The target was a DUF6907 domain-containing protein from Actinacidiphila glaucinigra, or possibly a single domain of it. The site was formed largely by loops, with some strand and helix, and mixed hydrophobic side chains with acidic ones. The binder was a nanobody, numbered here sequentially rather than by an antibody convention. All structures and binding outcomes were predicted, and none was measured.

Target sequence: MTGRRIVRLETVDAGEITFECPLWCTVPHTPGVNTYSDEIVHYDAGVYVGPEATRESSMAVARAWQPFGDPEQTTPYLSVDITLTVYVGTAEKLEQAAATLEAFAAEMRALAPKLTELQEEER

Starting nanobody: QVQLQESGGGLVQAGSSLRLACAATGSIFRILLAGWYRQAPGKQRGMVAIIRDGRYTKYADSVKGRFTISRDNAKNTVYLQMNSLKPEDTATYYCHALGVDADDESGVFEPYWGQGTQVTVSS

Computed backbone of the complex, before any changes:
């Protein structure tokens, strides 16, 4: 696999393991004290989607893969992280929150082609 | 620059509870993997609990059923609820996170460590 990083990492549960990162992975996989093998997760840079992100309102999407862990995550997947905190003092704030939720739902549905593409790519 | 700040440590009697918090400071910061580690004098730093993606959690055998890790994305904070504390739980507790500054469009995930908070459990 040309251009893929090869990482050697000491783990508590499996000794030293060697693995190849997907081309999209930006995680450094820096050696740490007492790393478990199922803590090894690949992520890309990711993007914010939907309305402009703030600390109280955001939807972030990244490609992810956990090759040594839970069976549901040993195939590449999309990591979706949604935050929405609303302190409602007016009906206008309720409407704004509702509109944000609708936008996030639309973005979620739009991810299906991206998930298919990710799972058809070589790891 | 993002920093992790632990709080909630202290001196308590066996059987007591404590809640540790680890807050990310600085700009908007997205935490994708976080955990608590502990180190007693003369021992290696060891994993206590980790949390990532949705609701995946993992615990050291010695704390299962007594400790609970959780996160509040809006506050960029990871918690460790410690119940039924034992003298063996005495250690410096460190927060670890893999995350990215939301203002950094490069999206590179970086590992972060806190400075540590002391938990002392007396008989």
């Amino acid at each position: 696999m040309t251009g893929r990083r090869i990482v050697r990492l000491e783990t508590v549960d499996a000794g030293e393991i060697t693995f190849e990162c997907p081309l999209w992975c930006t995680v450094p996989h820096t050696p740490g004290v007492n790393t478990y093998s199922d803590e090894i997760v690949h992520y890309d840079a990711g993007v914010y989607v939907g309305p402009e992100a703030t600390r109280e309102s955001s939807m972030a999407v990244a490609r992810a893969w956990q090759p040594f862990g839970d069976p549901e995550q040993t195939t590449p997947y999309l990591s979706v992280d949604i935050t929405l905190t609303v302190y409602v003092g007016t009906a206008e704030k309720l409407e704004q929150a509702a509109a944000t939720l609708e936008a996030f739902a639309a973005e979620m549905r739009a991810l299906a082609p991206k998930l298919t593409e990710l799972q058809e790519e070589e790891r | 620059q993002v920093q992790l700040q632990e709080s909630g440590g202290g001196l308590v009697q066996a059987g007591s509870s404590l809640r540790l918090a680890c807050a990310a400071t600085g700009s908007i910061f997205r935490i994708l993997l976080a955990g608590w580690y502990r180190q007693a004098p003369g021992k290696q730093r060891g994993m206590v609990a980790i949390i990532r993606d949705g609701r995946y959690t993992k615990y050291a055998d010695s704390v299962k059923g007594r400790f609970t890790i959780s996160r509040d994305n809006a506050k960029n904070t990871v918690y460790l609820q410690m119940n039924s504390l034992k003298p063996e739980d005495t250690a410096t507790y460190y927060c670890h996170a893999l995350g990215v500054d939301a203002d950094d469009e490069s999206g590179v995930f970086e590992p972060y460590w806190g400075q540590g908070t002391q938990v002392t459990v007396s008989s």

In the starting model, the nanobody's CDR1 and CDR3 both lay against target Tyr43, while CDR2 reached target Asp38 and the framework paired with target Asp81. Each mutant was built from and compared with the parent sequence, meaning the best design up to that point. Mutated positions always belong to the nanobody.

The mutant Tyr56→Arg + Phe109→Val was predicted to bind better and became the parent sequence. In CDR2, Tyr56 had hydrogen-bonded to target Asp38, whereas the long, positive arginine formed a salt bridge with target Asp70 and a hydrogen bond to Gln73. In CDR3, the smaller valine kept the packing against target Val27, Tyr43 and Asp44 and added a backbone hydrogen bond to Thr26. Either mutation could have contributed.

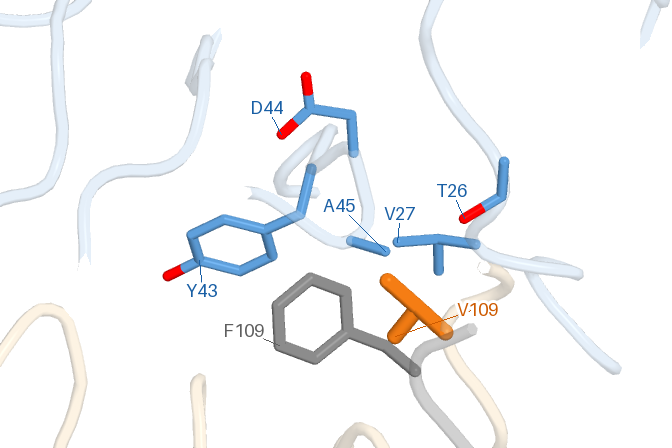
Phe109→Val beside target Thr26, Val27, Tyr43 and Asp44, with the old side chain in gray, the new in orange and target residues in blue. Only one of the repeated predictions is pictured each time, with dashes for its possible hydrogen bonds; the description keeps to bonds found in a majority of the models.

Arg30→Ile + Asp53→Phe + Arg56→Asn was predicted to bind far worse, and no reliable complex emerged. In CDR1, Arg30 had hydrogen-bonded to the backbone of target Ala45 and rested on Tyr48 and Ala60. In CDR2, Asp53 had bonded to target Tyr43, Tyr77 and Ser79. Neither hydrophobic replacement could supply such bonds, nor could asparagine keep the salt bridge at 56.

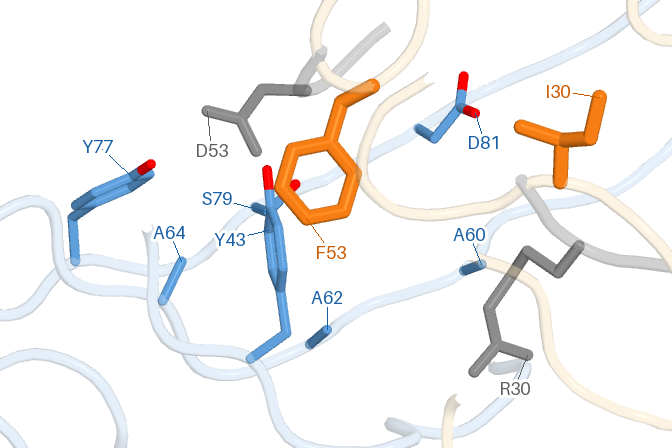
Asp53→Phe and Arg30→Ile, drawn on the parent's pose near target Tyr43, Ala60, Tyr77 and Ser79.

With Arg30→Ser + Leu33→Val + Val109→Ala, predicted binding was much worse and the nanobody's placement uncertain. Leu33 had only grazed target Tyr43. The likelier costs were the lost reach of Arg30 and an alanine too small to cover target Val27 and Tyr43.

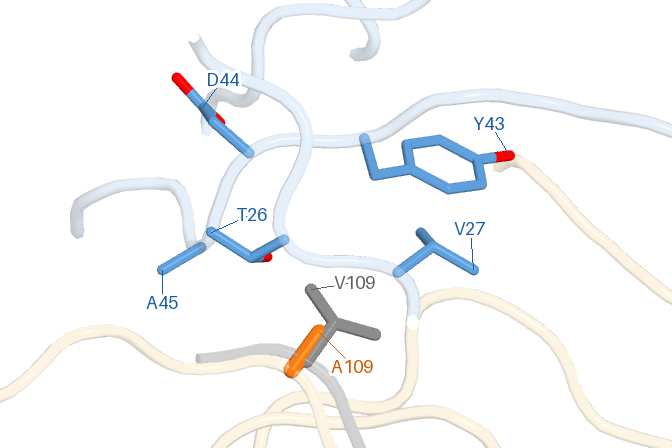
Val109→Ala beside target Thr26, Val27, Tyr43 and Asp44.

Ser27→Gln + Lys58→Gln was predicted to bind much worse, again without a dependable structure. Ser27 in CDR1 had made little contact with target Arg55, but Lys58 in CDR2 had formed a salt bridge with target Asp38. Neutralizing that lysine was the more plausible cause.

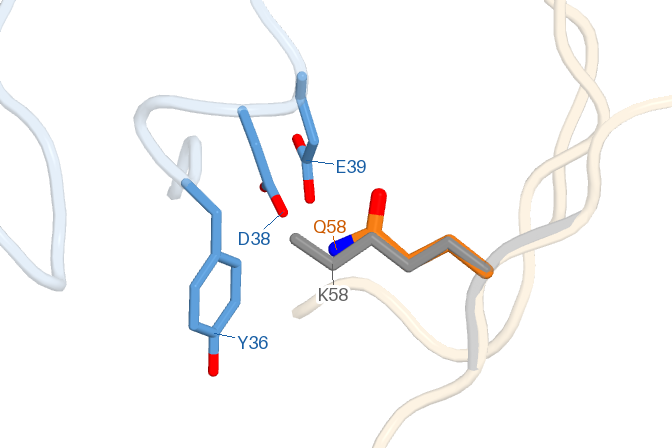
Lys58→Gln, drawn on the parent's pose near target Tyr36, Asp38 and Glu39.

The mutant Leu32→Ser + Val100→Asp + Gly107→Glu was predicted to bind far worse and could not be placed with confidence. Leu32 in CDR1 had leaned on target Tyr43, and Val100 in CDR3 on Ala45, while Gly107 had skimmed Thr26 and Ala45. Trading hydrophobic cover for polar and acidic groups probably suited this patch poorly.

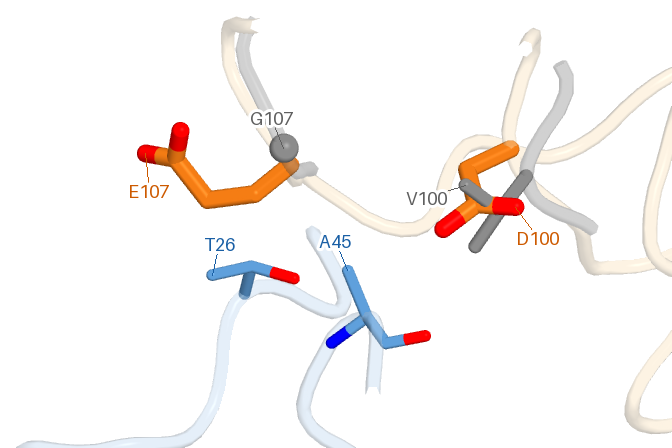
Gly107→Glu and Val100→Asp, drawn on the parent's pose near target Thr26 and Ala45.

Ser27→Trp + Arg30→Trp was predicted to bind worse. Trp27 lay against target Arg55, and Trp30 spread over target Ala45, Gly46, Val47 and Ala60. However, the arginine's hydrogen bond disappeared and nanobody Val109 left target Tyr43 and Asp44, suggesting that bulk in CDR1 came at the expense of CDR3.

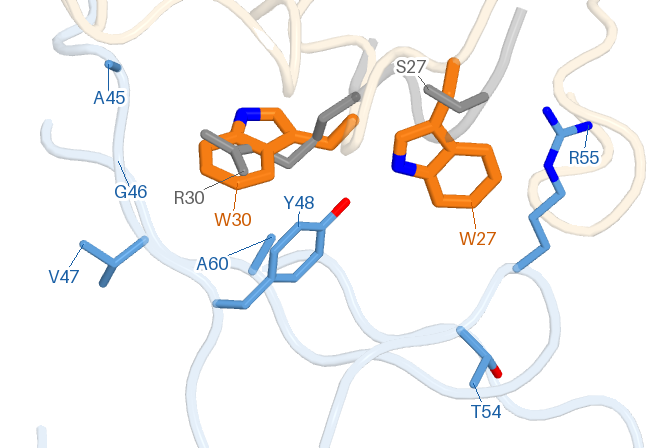
Arg30→Trp and Ser27→Trp beside target Ala45, Gly46, Val47, Arg55 and Ala60.

For Ser27→Asp + Arg30→Ser + Arg52→Tyr, the prediction was much worse binding, with no trustworthy arrangement. Arg52 in CDR2 had rested on target Val41 and hydrogen-bonded to Gln66, Gln73 and Tyr77, a network that tyrosine could hardly reproduce. The Arg30 side chain was also removed, and the whole set made the nanobody more negative against an acidic site.

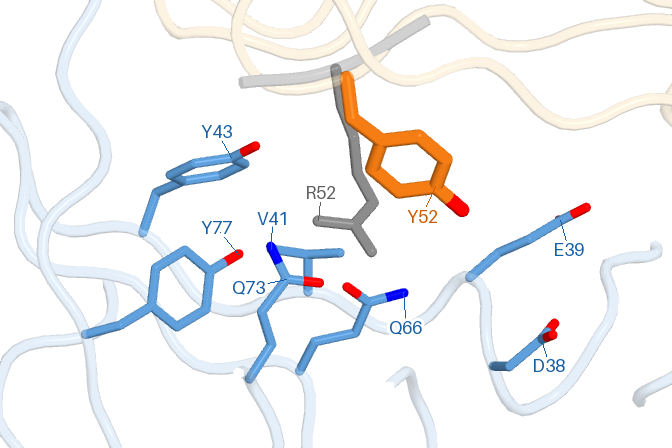
Arg52→Tyr beside target Val41, Gln66, Gln73 and Tyr77.

Val108→Asp + Glu110→Asp + Pro111→Asp, all in CDR3, was predicted to bind better and was carried forward. Asp108 stayed against target Thr26, and position 110, previously without steady contact, now brushed Pro28. Asp111 exchanged the proline's packing on target Pro28 for a hydrogen bond to Thr30. That bond may have helped, although nanobody Arg45 and Arg52 lost contacts with target Asn34 and Val41, respectively. Acidic groups were evidently tolerated beside this uncharged stretch of loop.

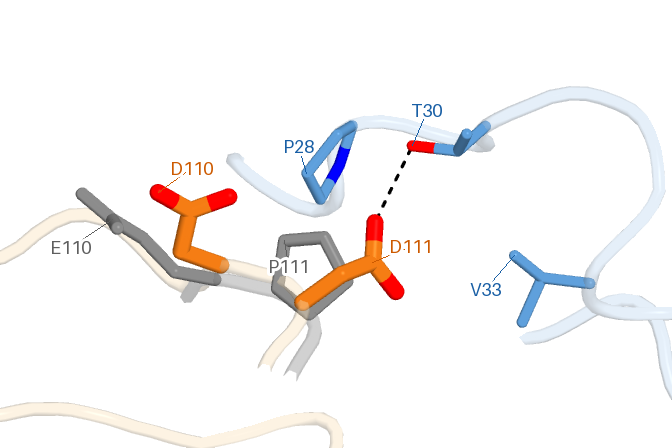
Pro111→Asp and Glu110→Asp beside target Pro28, Thr30 and Val33.

Ile50→Leu + Leu98→Phe + Asp108→Gln was predicted to bind far worse and yielded no convincing complex. Ile50 in CDR2 had contacted target Glu39, and Asp108 target Thr26. Leu98 in CDR3 had sat against target Val27 and Tyr43, where a rigid ring may have fitted poorly.

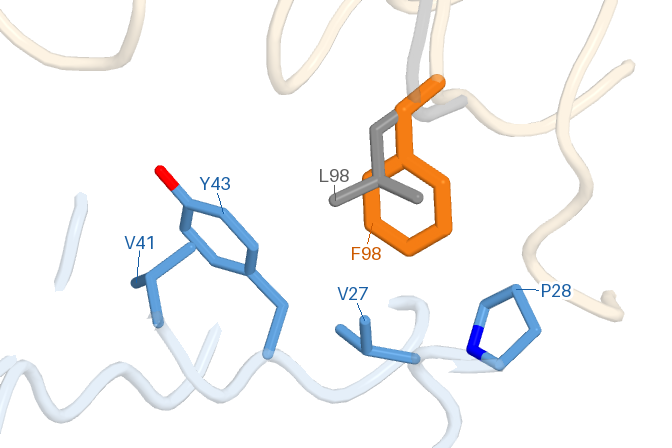
Leu98→Phe beside target Val27, Pro28, Val41 and Tyr43.

Predicted binding was much worse for Val109→Tyr + Asp110→Glu + Asp111→Asn. Tyrosine kept the valine's contacts, reached target Ala45 and bonded to the Asp44 backbone. Yet Glu110 drifted from target Pro28, Asn111 lost the bond to Thr30, and the framework salt bridge from Arg71 to target Asp81 broke. The larger ring may have shifted the whole nanobody.

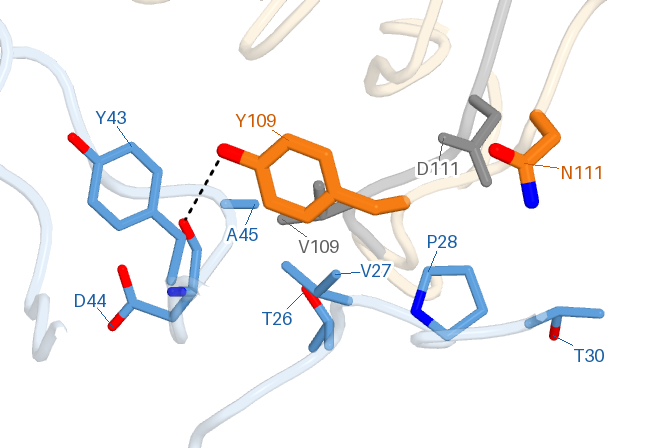
Val109→Tyr and Asp111→Asn beside target Thr26, Val27, Thr30, Tyr43 and Asp44.

The pair Leu32→Lys + Leu98→Phe was predicted to bind far worse. Lys32 remained on target Tyr43 and formed a salt bridge with Asp81, but nanobody Arg71 lost its own bridge to that residue, and nanobody Asp53 came close to the same negative charge. Phe98 kept target Val27 but lost Tyr43. The new ion pair thus appeared merely to displace an existing one.

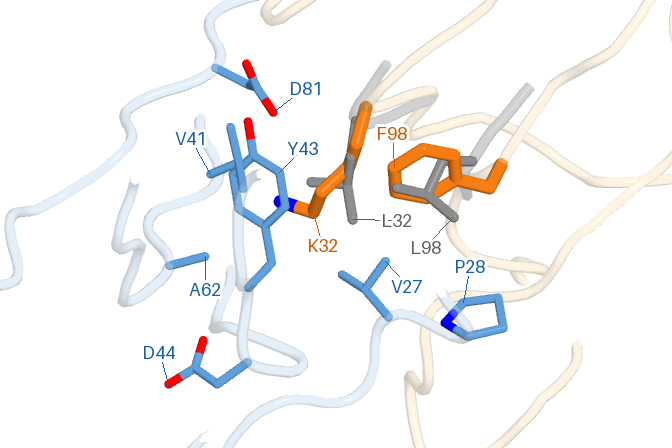
Leu32→Lys and Leu98→Phe beside target Val27, Tyr43 and Asp81.

Asp53→Asn + Leu98→Ile + Asp111→Glu was predicted to bind worse. Asn53 retained the hydrogen bond to target Ser79 but not those to Tyr43 and Tyr77, and Ile98 touched target Val27 without reaching Tyr43. Glu111 still bonded to target Thr30 and added contact with Pro28, so the looser hold on Tyr43 seemed the likelier explanation.

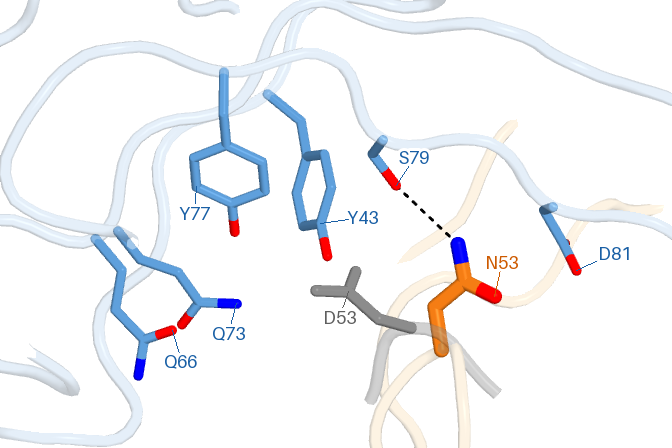
Asp53→Asn beside target Tyr43, Tyr77 and Ser79.

Lys58→Trp + Val100→Ile + Val109→Tyr was predicted to bind much worse, leaving the binding mode unresolved. Tryptophan removed the charge that had paired with target Asp38. The other mutations enlarged side chains already touching target Ala45 and Tyr43, possibly crowding that loop.

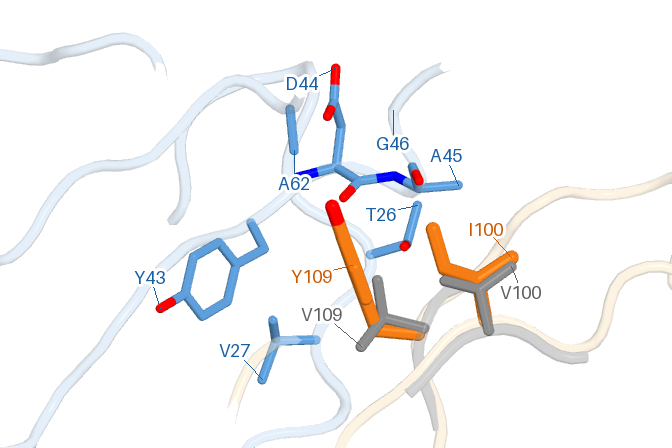
Val109→Tyr and Val100→Ile, drawn on the parent's pose near target Val27, Tyr43, Asp44 and Ala45.

The mutant Ile28→Lys + Leu32→Tyr + Lys58→Arg was predicted to bind better and replaced the parent sequence. Position 28 in CDR1 only skimmed target Tyr48, before and after. Tyr32 kept the leucine's contact with target Tyr43, extended to Ala62 and hydrogen-bonded to the backbone of Asp44 and Ala45. Arg58, with its broader charged group, bridged to target Glu39 as well as Asp38 while staying against Tyr36. Both positions added polar bonds without giving up packing, which probably explained the gain.

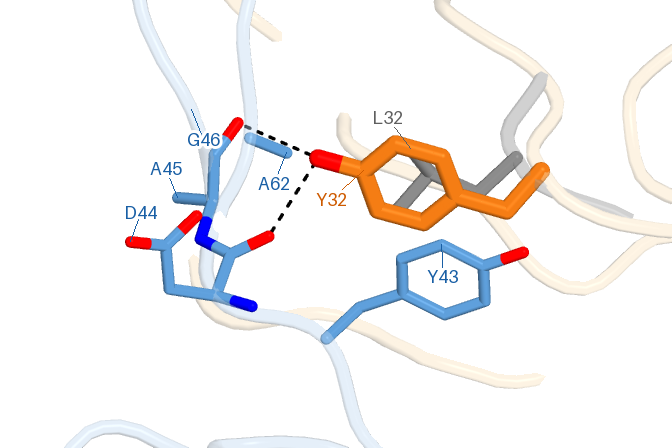
Leu32→Tyr beside target Tyr43, Asp44, Ala45 and Ala62.

Tyr32→Phe + Arg56→Ser + Arg58→Asp was predicted to bind far worse. Phenylalanine preserved the packing but, lacking a hydroxyl, lost the bonds to the target backbone. Ser56 made no lasting contact, and Asp58 put a negative charge beside target Asp38, replacing attraction with likely repulsion.

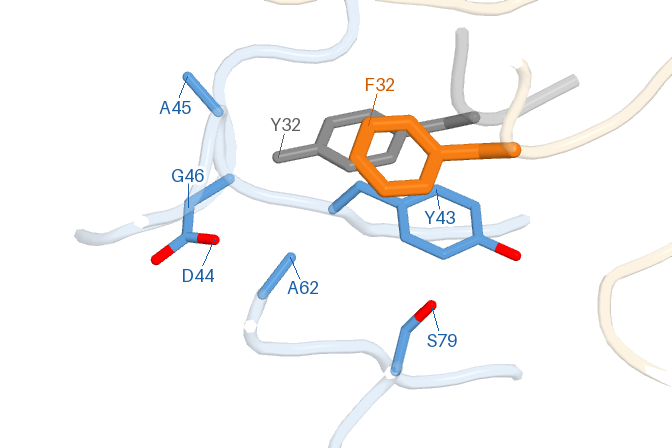
Tyr32→Phe beside target Tyr43, Asp44, Ala45 and Ala62.

Phe29→Met + Asp53→Asn + Gly107→Arg was predicted to bind about as well as the parent sequence, which was retained. Neither residue at 29 engaged the target steadily, and position 107 stayed peripheral, near target Ala45. Asn53 lost the aspartate's hydrogen bonds to target Tyr43 and Gln73, suggesting that these were dispensable in this background.

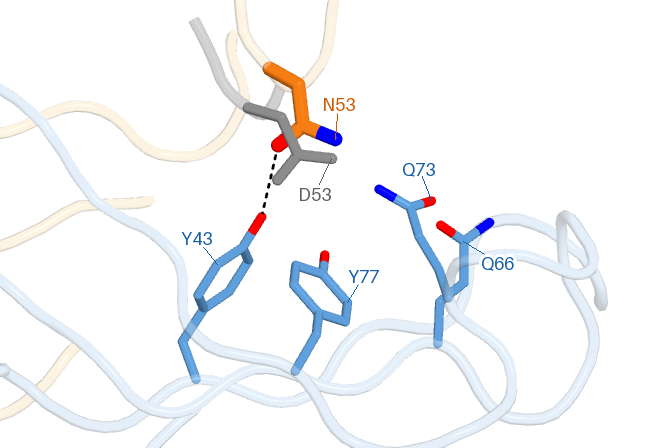
Asp53→Asn beside target Tyr43, Gln73 and Tyr77.

For Tyr32→Phe + Arg56→Asn + Arg58→Phe, predicted binding was much worse, and no credible complex was obtained. The mutations removed the hydroxyl at 32 and the charges facing target Asp70, Asp38 and Glu39. Their separate costs could not be distinguished.

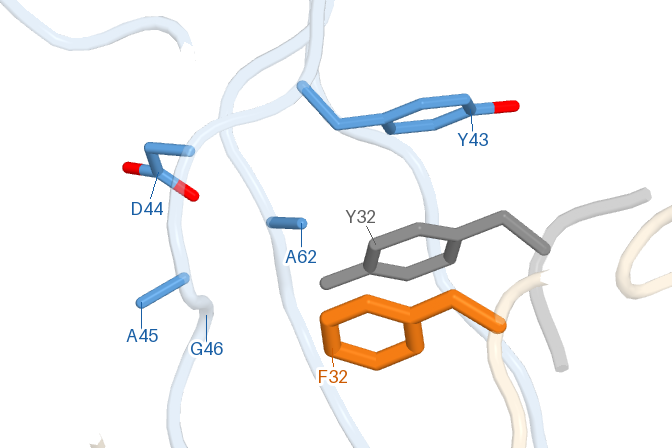
Tyr32→Phe beside target Tyr43, Asp44, Ala45 and Ala62.

The best design therefore carried Ile28→Lys + Leu32→Tyr + Tyr56→Arg + Lys58→Arg + Val108→Asp + Phe109→Val + Glu110→Asp + Pro111→Asp. It was predicted to bind far better than the starting nanobody, although its modelled interface was only moderately confident.

Final nanobody: QVQLQESGGGLVQAGSSLRLACAATGSKFRIYLAGWYRQAPGKQRGMVAIIRDGRRTRYADSVKGRFTISRDNAKNTVYLQMNSLKPEDTATYYCHALGVDADDESGDVDDYWGQGTQVTVSS

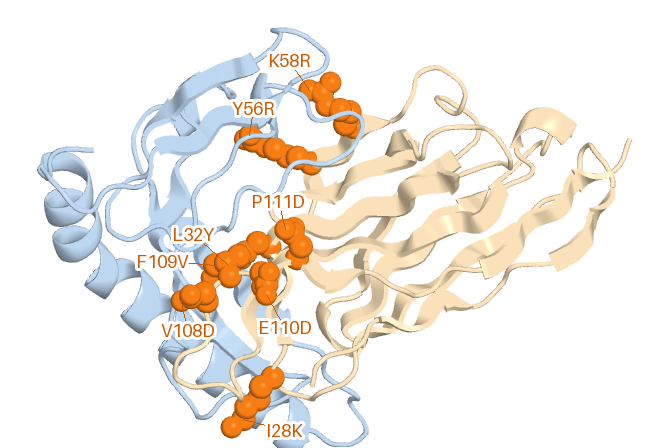
The whole final complex, with the target in pale blue, the nanobody in pale orange and side chains that differ from the start as orange spheres.

Because mutations were always combined, preferences at single positions remain inferences. The predictions favored positive side chains facing the target's acids: Arg56 at Asp70, Arg58 at Asp38 and Glu39, and framework Arg71 at Asp81. Around target Val27 and the loop from Tyr43 to Ala45, they favored modest aliphatic residues, namely Leu98, Val100 and Val109, together with Tyr32 and Arg30, which combined packing with hydrogen bonds to the target backbone. An aspartate at 111 suited target Thr30. The predictions argued against removing or reversing the positive charges in CDR2, replacing Arg30, shrinking position 109 to alanine, placing aromatic rings at 98 or 109, and adding a salt bridge at the cost of an existing one.